The target is a phosphatase from Agathobacter.

Target sequence: MQAMFIDVDGTLSSPCYKVNGKFQIGMSDVQWADYCSKHGEDTYEWCRPVMQVKEYAMKAKEKGTKLYVLTTSGTKIETAAKRRFLDRYYAGMFDDIYAVEHDDDKVRFILKKAAELGIEPSDCELVEDTYRILLQTVTEGIKSTHITTILTGGCER

Starting minibinder sequence: SRYEEFLRRFLREARGKTKQEAIEILQEFLEEMEEEEGFDGAGFEDFDPDDPNFPNFPYSDDAQQARLLMFNYVQNLQ

Structure prediction before any mutation:
């Protein structure tokens, strides 16, 4: 494996958002836009790193794999908040951090980046919590790893 | 459980299919599962964001295992 692309929400970040004095793990799109607008760069303040994902990625890095964040962000505020979260819990770990506008842009981004790096789709891995995205990468021959595999110890140590 | 039913139905429909056909079948099953589950924005009560196990381990239930088994089946097709 030469390049690993890793999602933020639900993968590197364990979702946790304080709404009306209570913590929750999910929001509608409308609620999310409002939450990001209100909290700015602190949007991820209650989110925590996922240590099993960190270990999985670090193991690949030790073998020479390039590590990239690939996240979907609807706004510059959201991207800035994710960068603050990554700086807090994953400082110095990633070779680059990429944001795309839509989930459906991720597979195209990986293919373009692979071509720029001179590697094949089969030399790339996507780590994600969203099956719809992972099915698109399966179609293109990209190694496609759902976070549940990592959390249940399904990967080689 | 109803998720064991989803898995059995999926494997029956995907048997003998190409990888691309199985991907399309899985997409339909994933959509059906989401419709039955709905969205619930409520969080965990008495949640401690500093608990190293929470919310990192929701994935032991039948629904998540069924999804993973269906996905791995499809990914491993020739």
């Amino acid at each position: 494996m030469q390049a690993m692309f890793i999602d933020v929400d639900g993968t590197l970040s364990s979702p946790c958002y304080k709404v009306n004095g209570k913590f929750q793990i999910g929001m509608s799109d409308v609620q999310w836009a409002d939450y990001c607008s209100k909290h700015g760069e602190d949007t991820y303040e209650w989110c925590r790193p996922v240590m099993q994902v960190k270990e999985y990625a670090m193991k690949a890095k030790e073998k020479g794999t390039k590590l990239y964040v690939l996240t979907t962000s609807g706004t510059k505020i959201e991207t800035a908040a994710k960068r603050r979260f990554l700086d807090r819990y994953y400082a110095g770990m990633f070779d680059d951090i990429y944001a795309v506008e839509h989930d459906d842009d991720k597979v195209r981004f990986i293919l373009k980046k692979a071509a720029e790096l001179g590697i094949e789709p089969s030399d790339c891995e996507l780590v994600e919590d969203t099956y719809r995205i992972l099915l698109q990468t399966v179609t293109e021959g990209i190694k496609s790893t759902h976070i549940t595999t990592i959390l249940t110890g399904g990967c080689e140590r | 459980s109803r998720y064991e039913e989803f898995l059995r139905r999926f494997l029956r429909e995907a048997r003998g299919k190409t990888k691309q056909e199985a991907i399309e079948i899985l997409q339909e099953f994933l959509e059906e599962m989401e419709e039955e589950e709905g969205f619930d924005g409520a969080g965990f009560e008495d949640f401690d964001p500093d608990d190293p196990n929470f919310p990192n381990f929701p994935y032991s239930d039948d629904a998540q295992q069924a999804r993973l088994l269906m996905f791995n089946y499809v990914q491993n097709l020739q």

All structures and outcomes here are computed predictions, and none has been tested by experiment.

## Step 1: I23M and L68S

Together, I23M in helix 2 and L68S in helix 3 give a large predicted loss against the starting design, which is the first reference. Binder Ile23 originally rests against target Leu135 and Thr139, while binder Leu68 touches target Thr148 and hydrogen bonds through its backbone to target Tyr131. The variant cannot be placed on the target with confidence. Lost hydrophobic packing is a plausible cause, but neither edit can be blamed alone, and both are dropped.

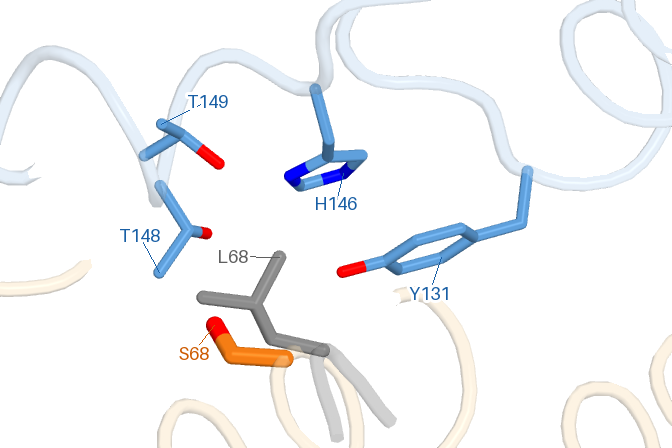
L68S, with the variant laid onto the earlier pose, showing the old side chain in gray, the new one in orange, and target Tyr131, His146, Thr148 and Thr149 in blue. Only one of the repeated predictions is pictured each time, with dashes for its possible hydrogen bonds; the text counts only contacts that most of the models share.

## Step 2: P49W

P49W, in the binder's loop, underperforms in silico and is not kept. The proline lies against target Phe23 and Trp46. Tryptophan keeps the first contact and trades the second for target Cys16, while binder Phe47 loses its own contact with target Phe23. The large indole ring may be competing with its neighbor for the same patch.

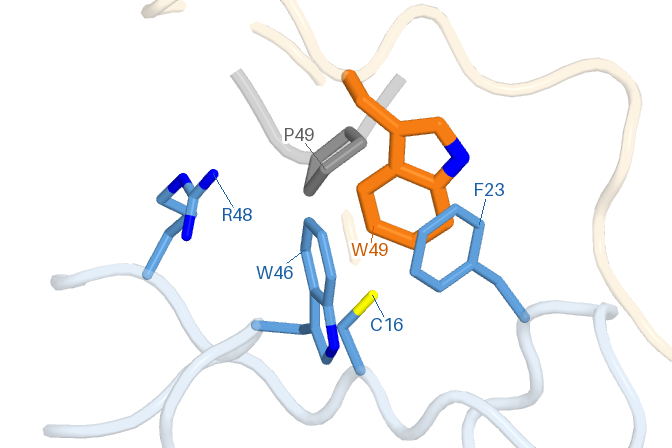
P49W beside target Cys16, Phe23, Trp46 and Arg48.

## Step 3: L26M

With L26M in helix 2, the modelled interface improves. Leucine contacts only target Leu135, whereas methionine also reaches target Tyr131. Its longer, flexible, sulfur-containing side chain suits an aromatic neighbor, which may explain the gain. Elsewhere, binder Phe47 and Tyr59 part from target Cys16 and Leu151 respectively, and binder Gln75 loses a hydrogen bond to the backbone of target Ser144. This variant becomes the reference.

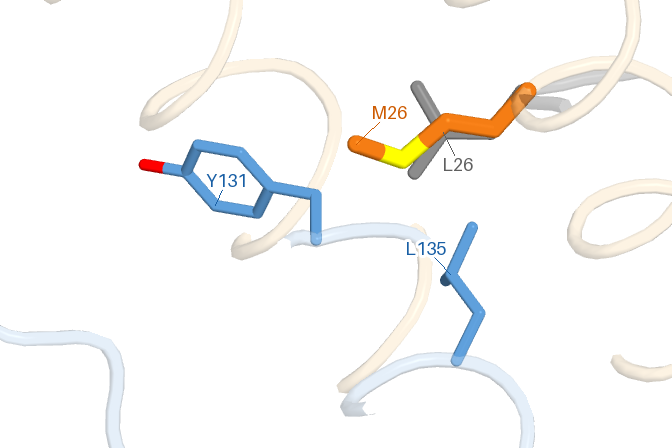
L26M next to target Tyr131 and Leu135.

## Step 4: D50I

The loop edit D50I is predicted to be harmful. Binder Asp50 forms a salt bridge with target Arg48, which an uncharged isoleucine cannot do. The binder adopts a different pose, with the isoleucine against target Arg88. A hydrophobic side chain may be a poor match for this polar position, although the rearrangement makes the cause hard to isolate. Aspartate stays.

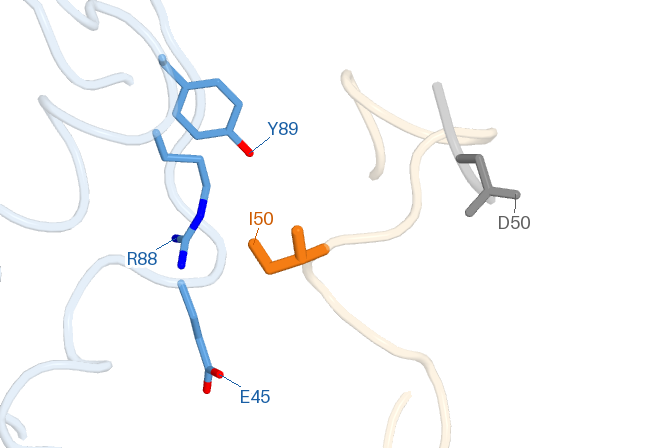
D50I with target Glu45, Arg88 and Tyr89, the old binder laid onto the new pose.

## Step 5: L30H

The modelled interface deteriorates sharply with L30H in helix 2. In the reference, the leucine sits against target Tyr131. In the variant the binder docks differently, and histidine meets target Phe23, Gln24 and Ile25, hydrogen bonding to the backbone of the first. A polar ring probably fits this hydrophobic helix face poorly, and the edit is discarded.

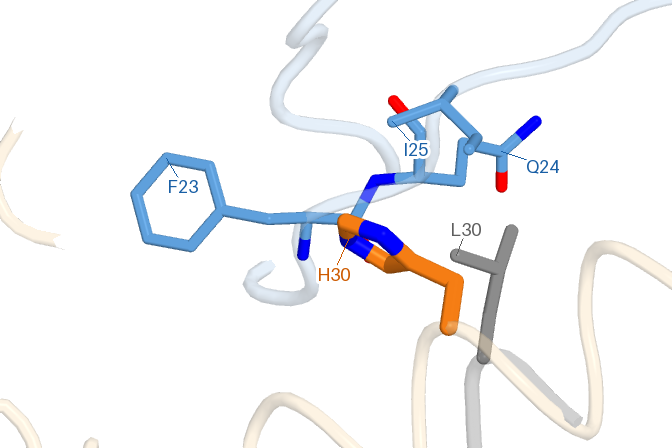
L30H with target Phe23, Gln24 and Ile25, the old binder superimposed on the new pose.

## Step 6: P55W

P55W in the loop brings a large predicted loss. The compact proline nestles against target Val50 and Leu151. Tryptophan instead lies against target Pro49, Met51 and Lys54, with the binder in another pose. Its bulk may be more than the original site can hold. The reference is unchanged.

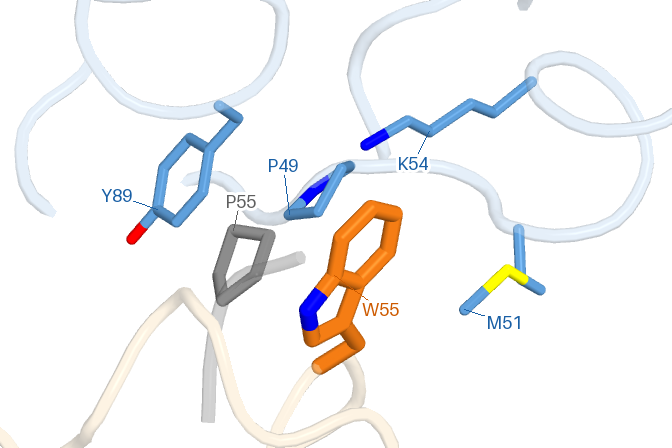
P55W near target Pro49, Met51, Lys54 and Tyr89, with the old binder laid onto the new pose.

## Step 7: R67V

The variant carrying R67V in helix 3 underperforms in silico. Binder Arg67 lies against target Tyr131, but the valine ends up by target Ile25 in an altered pose. Arginine's long chain and flat charged tip both pair well with aromatic rings, and a short, branched valine probably cannot stand in for them. Arginine is retained.

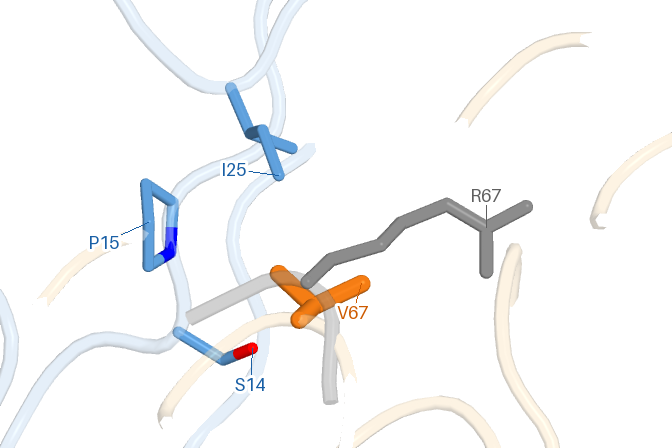
R67V with target Ser14, Pro15 and Ile25, the old binder overlaid on the new pose.

## Step 8: L68I

L68I in helix 3 is predicted to be very harmful. Here the leucine only grazes target Tyr131, Thr148 and Thr149, and isoleucine settles more closely against Thr148. In the loop, binder Phe47 exchanges target Ile25 for Cys16, and binder Pro49 gains target Trp46. These contacts do not explain so large a loss. Isoleucine branches close to the backbone and may sit less comfortably in the helix. The edit is dropped.

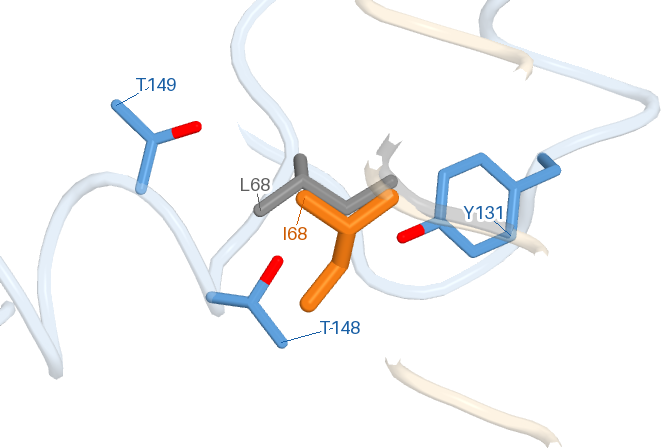
L68I beside target Tyr131, Thr148 and Thr149.

## Step 9: Q64S

Q64S in helix 3 yields a predicted gain. Glutamine brushes target Tyr131, His146 and Thr148, and serine keeps only a faint contact with Tyr131. The new packing appears elsewhere: binder Phe47, Tyr59 and Leu68 now meet target Cys16, Leu151 and Thr148, respectively. A smaller side chain may give these residues room to settle. The edit joins L26M in the reference.

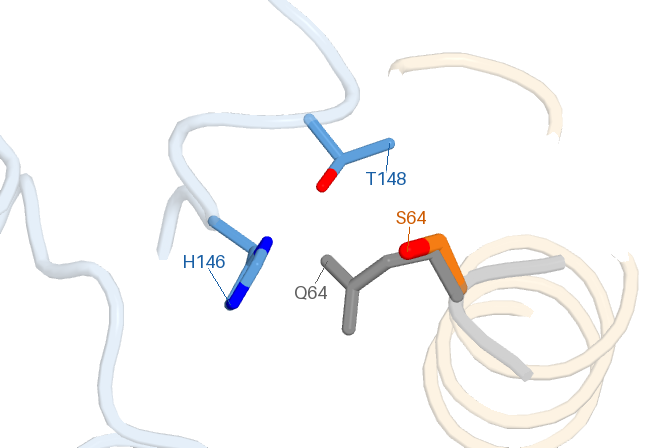
Q64S near target His146 and Thr148.

## Step 10: I23A and D48E

Combining I23A in helix 2 with D48E in the loop outperforms the reference in silico. Alanine only skims target Leu135 and Thr139, where isoleucine was packed, and neither acidic residue at binder position 48 has a lasting target contact. Binder Gln20 and Gln27 now reach target Thr139 and Arg132 respectively, and the backbone of binder Asn53 hydrogen bonds to target Gln52.

In exchange, binder Leu30 leaves target Tyr131, and the salt bridges from binder Glu45 and Asp50 to target Lys22 and Arg48 disappear. Alanine may let the helix seat differently, but the two edits' contributions cannot be separated. Both are carried forward.

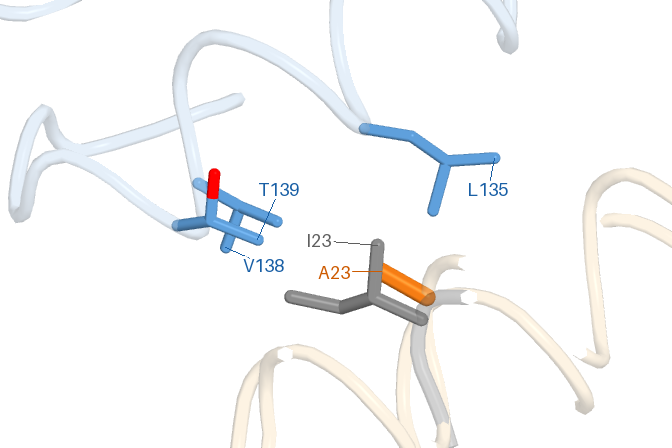
I23A facing target Leu135, Val138 and Thr139.

## Step 11: F54W

With F54W in the loop, the modelled interface deteriorates. Phenylalanine lightly touches target Ser14 and Gln52, and tryptophan grazes only Ser14. Binder Tyr59 gains target His146 and Ile147, but binder Pro55 loses target Leu151, and the backbones of binder Asn53 and Asn56 lose their hydrogen bonds to target Gln52 and Ser14. The larger ring seems to unsettle the surrounding loop, and it is not kept.

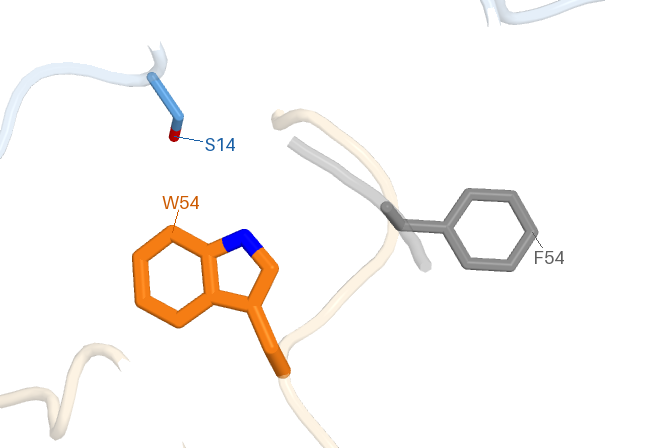
F54W by target Ser14, with the old binder laid onto the new pose.

## Step 12: Q75K

Q75K in helix 3 underperforms by a wide margin in silico. In the current reference, the glutamine touches target Val138 and hydrogen bonds to the backbone of target Ser144. With lysine, no reliable pose emerges. The site may need a neutral amide, which can both donate and accept hydrogen bonds, whereas lysine is charged and only donates. Glutamine stays.

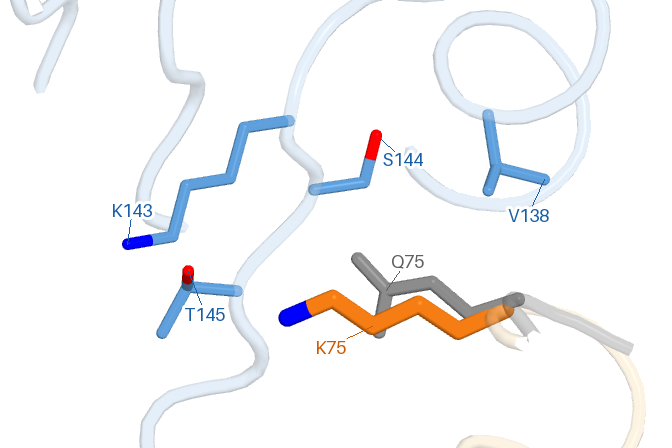
Q75K with target Val138, Lys143, Ser144 and Thr145, the variant laid onto the earlier pose.

## Step 13: P55I

The loop edit P55I is predicted to be harmless, leaving the design about level with the reference. Proline contacts target Leu151, and isoleucine contacts target Val50 instead. Binder Phe44 gains packing with target Cys16 and Phe23, plus a backbone hydrogen bond to the latter, while binder Asn53 loses its bond to target Gln52. The position apparently accepts a moderate hydrophobic side chain more readily than tryptophan. With no clear advantage to the edit, the reference keeps proline.

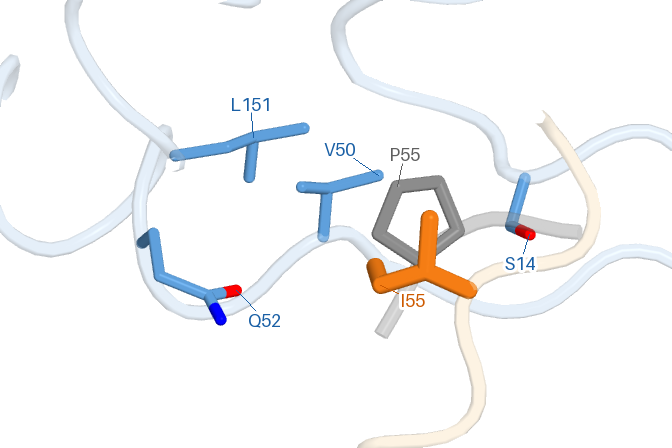
P55I among target Ser14, Val50, Gln52 and Leu151.

## Step 14: G43D and F54W

Pairing the loop edits G43D and F54W produces a predicted loss. Binder Gly43 forms backbone-to-backbone hydrogen bonds with target Ile25 and Gly26, whereas aspartate holds no stable contact. The tryptophan lies against target Ile25, replacing phenylalanine's light contacts with target Ser14 and Gln52. Binder Phe57 gains target Val50, but binder Pro55 leaves target Leu151, and binder Asn53 and Asn56 lose hydrogen bonds to target Gln52 and Pro15.

Glycine may allow a close backbone approach that aspartate prevents. However, F54W already underperforms alone, so the share due to G43D is uncertain. Neither edit is kept.

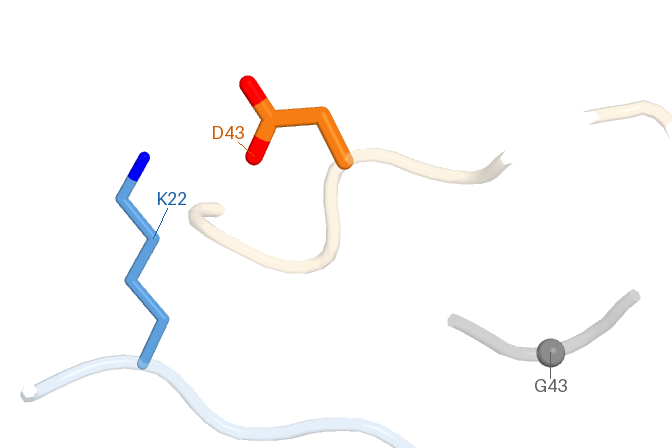
G43D near target Lys22, with the old binder superimposed on the new pose.

## Step 15: Y73A

A large predicted loss follows from Y73A in helix 3. Neither tyrosine nor alanine makes a persistent target contact, yet the pose changes, so direct contacts offer no explanation. The tyrosine may support the binder's own fold, and it remains in the reference.

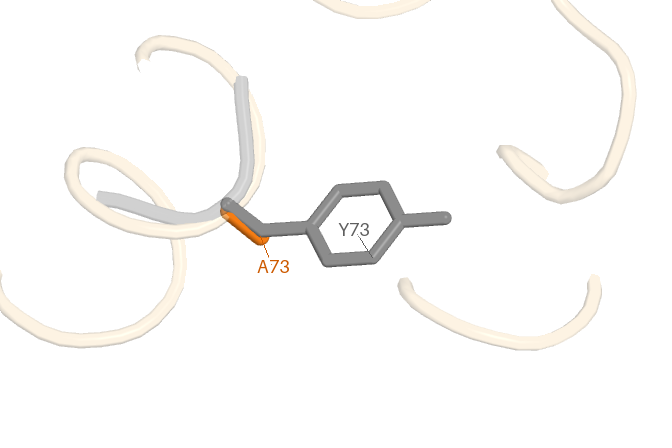
Y73A, with the old binder laid onto the new pose and no target residue close enough to draw.

## Step 16: N56L

N56L in the loop is predicted to be harmful. The asparagine hydrogen bonds to target Ser14 through both backbone and side chain, bonds to the backbone of target Pro15, and touches target Ile25. Leucine merely rests against Ser14 and Pro15. Binder Tyr59 picks up target Ile147, but binder Asn53 loses its bond to target Gln52. Similar size evidently does not make up for the missing amide, and the edit is discarded.

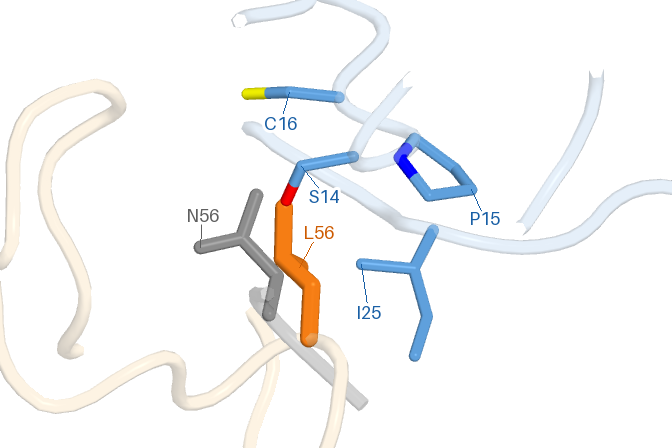
N56L beside target Ser14, Pro15, Cys16 and Ile25.

## Step 17: F71V

With F71V in helix 3, the modelled interface deteriorates severely. The phenylalanine ring spans target Tyr131, Leu134, Leu135, Val138 and Ser144, and the variant has no dependable placement on the target. Valine is also hydrophobic but is probably too small to cover this patch. Phenylalanine is retained.

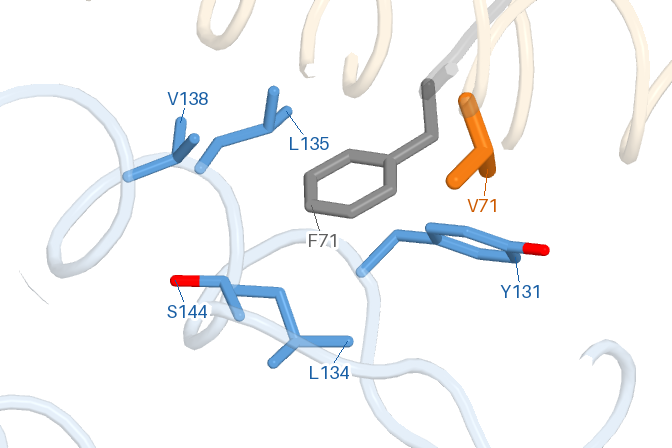
F71V with target Tyr131, Leu134, Leu135, Val138 and Ser144, the variant laid onto the earlier pose.

## Step 18: E34W

E34W in helix 2 underperforms heavily in silico. The binder takes another pose, although neither glutamate nor tryptophan consistently touches the target, so the contacts leave this result unexplained. Replacing a charge with a bulky ring might disturb how the binder's helix and loop fit together. The edit is dropped.

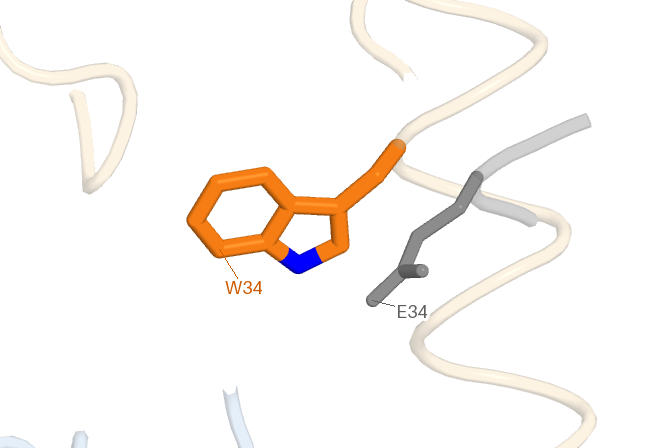
E34W, with the old binder overlaid on the new pose and no target residue near enough to show.

## The final design

The best design overall is the one from step 10, which carries I23A, L26M, D48E and Q64S. It far outperforms the starting design in silico, and its interface is predicted with confidence.

Final sequence: SRYEEFLRRFLREARGKTKQEAAEIMQEFLEEMEEEEGFDGAGFEDFEPDDPNFPNFPYSDDASQARLLMFNYVQNLQ

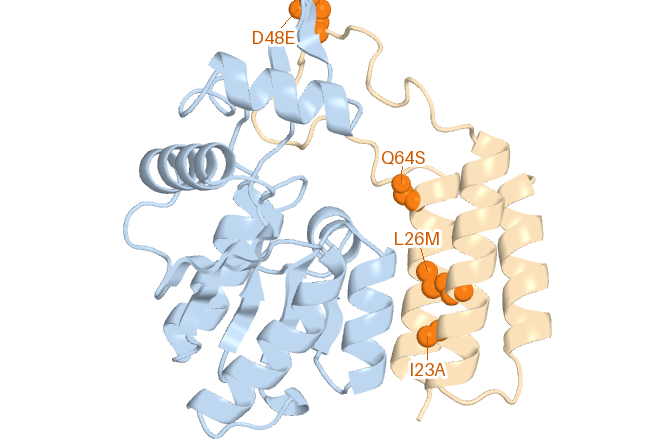
The whole final complex, with the target in pale blue, the binder in pale orange and the side chains that differ from the start as orange spheres.

## What this target wants from a binder

The predictions favor hydrophobic cover for the target helix that bears Tyr131, Leu135 and Val138. On the binder, that means a broad aromatic ring at Phe71, supported by flexible Met26, long Arg67, leucine at position 68 and the neutral amide of Gln75. Small residues suit the edges: serine is favored at binder position 64, and alanine at 23 does well, at least alongside D48E.

The binder's loop supplies the other part of the modelled interface. Its Gly43 and Phe47 pair with the target backbone between Phe23 and Gly26, and its Asn56 offers an amide to target Ser14 and Pro15. Binder Phe44, Phe47, Phe57 and Tyr59 add aromatic packing, and binder Asp46 forms a salt bridge with target Lys22, though no step edits these five. Binder position 55 accepts proline or isoleucine.

The predictions argue against tryptophan at binder positions 49, 54 and 55, valine at 67 or 71, histidine at 30, lysine at 75, and hydrophobic replacements for Asp50 or Asn56. They also favor leaving binder Glu34 and Tyr73 in place, even though neither steadily touches the target.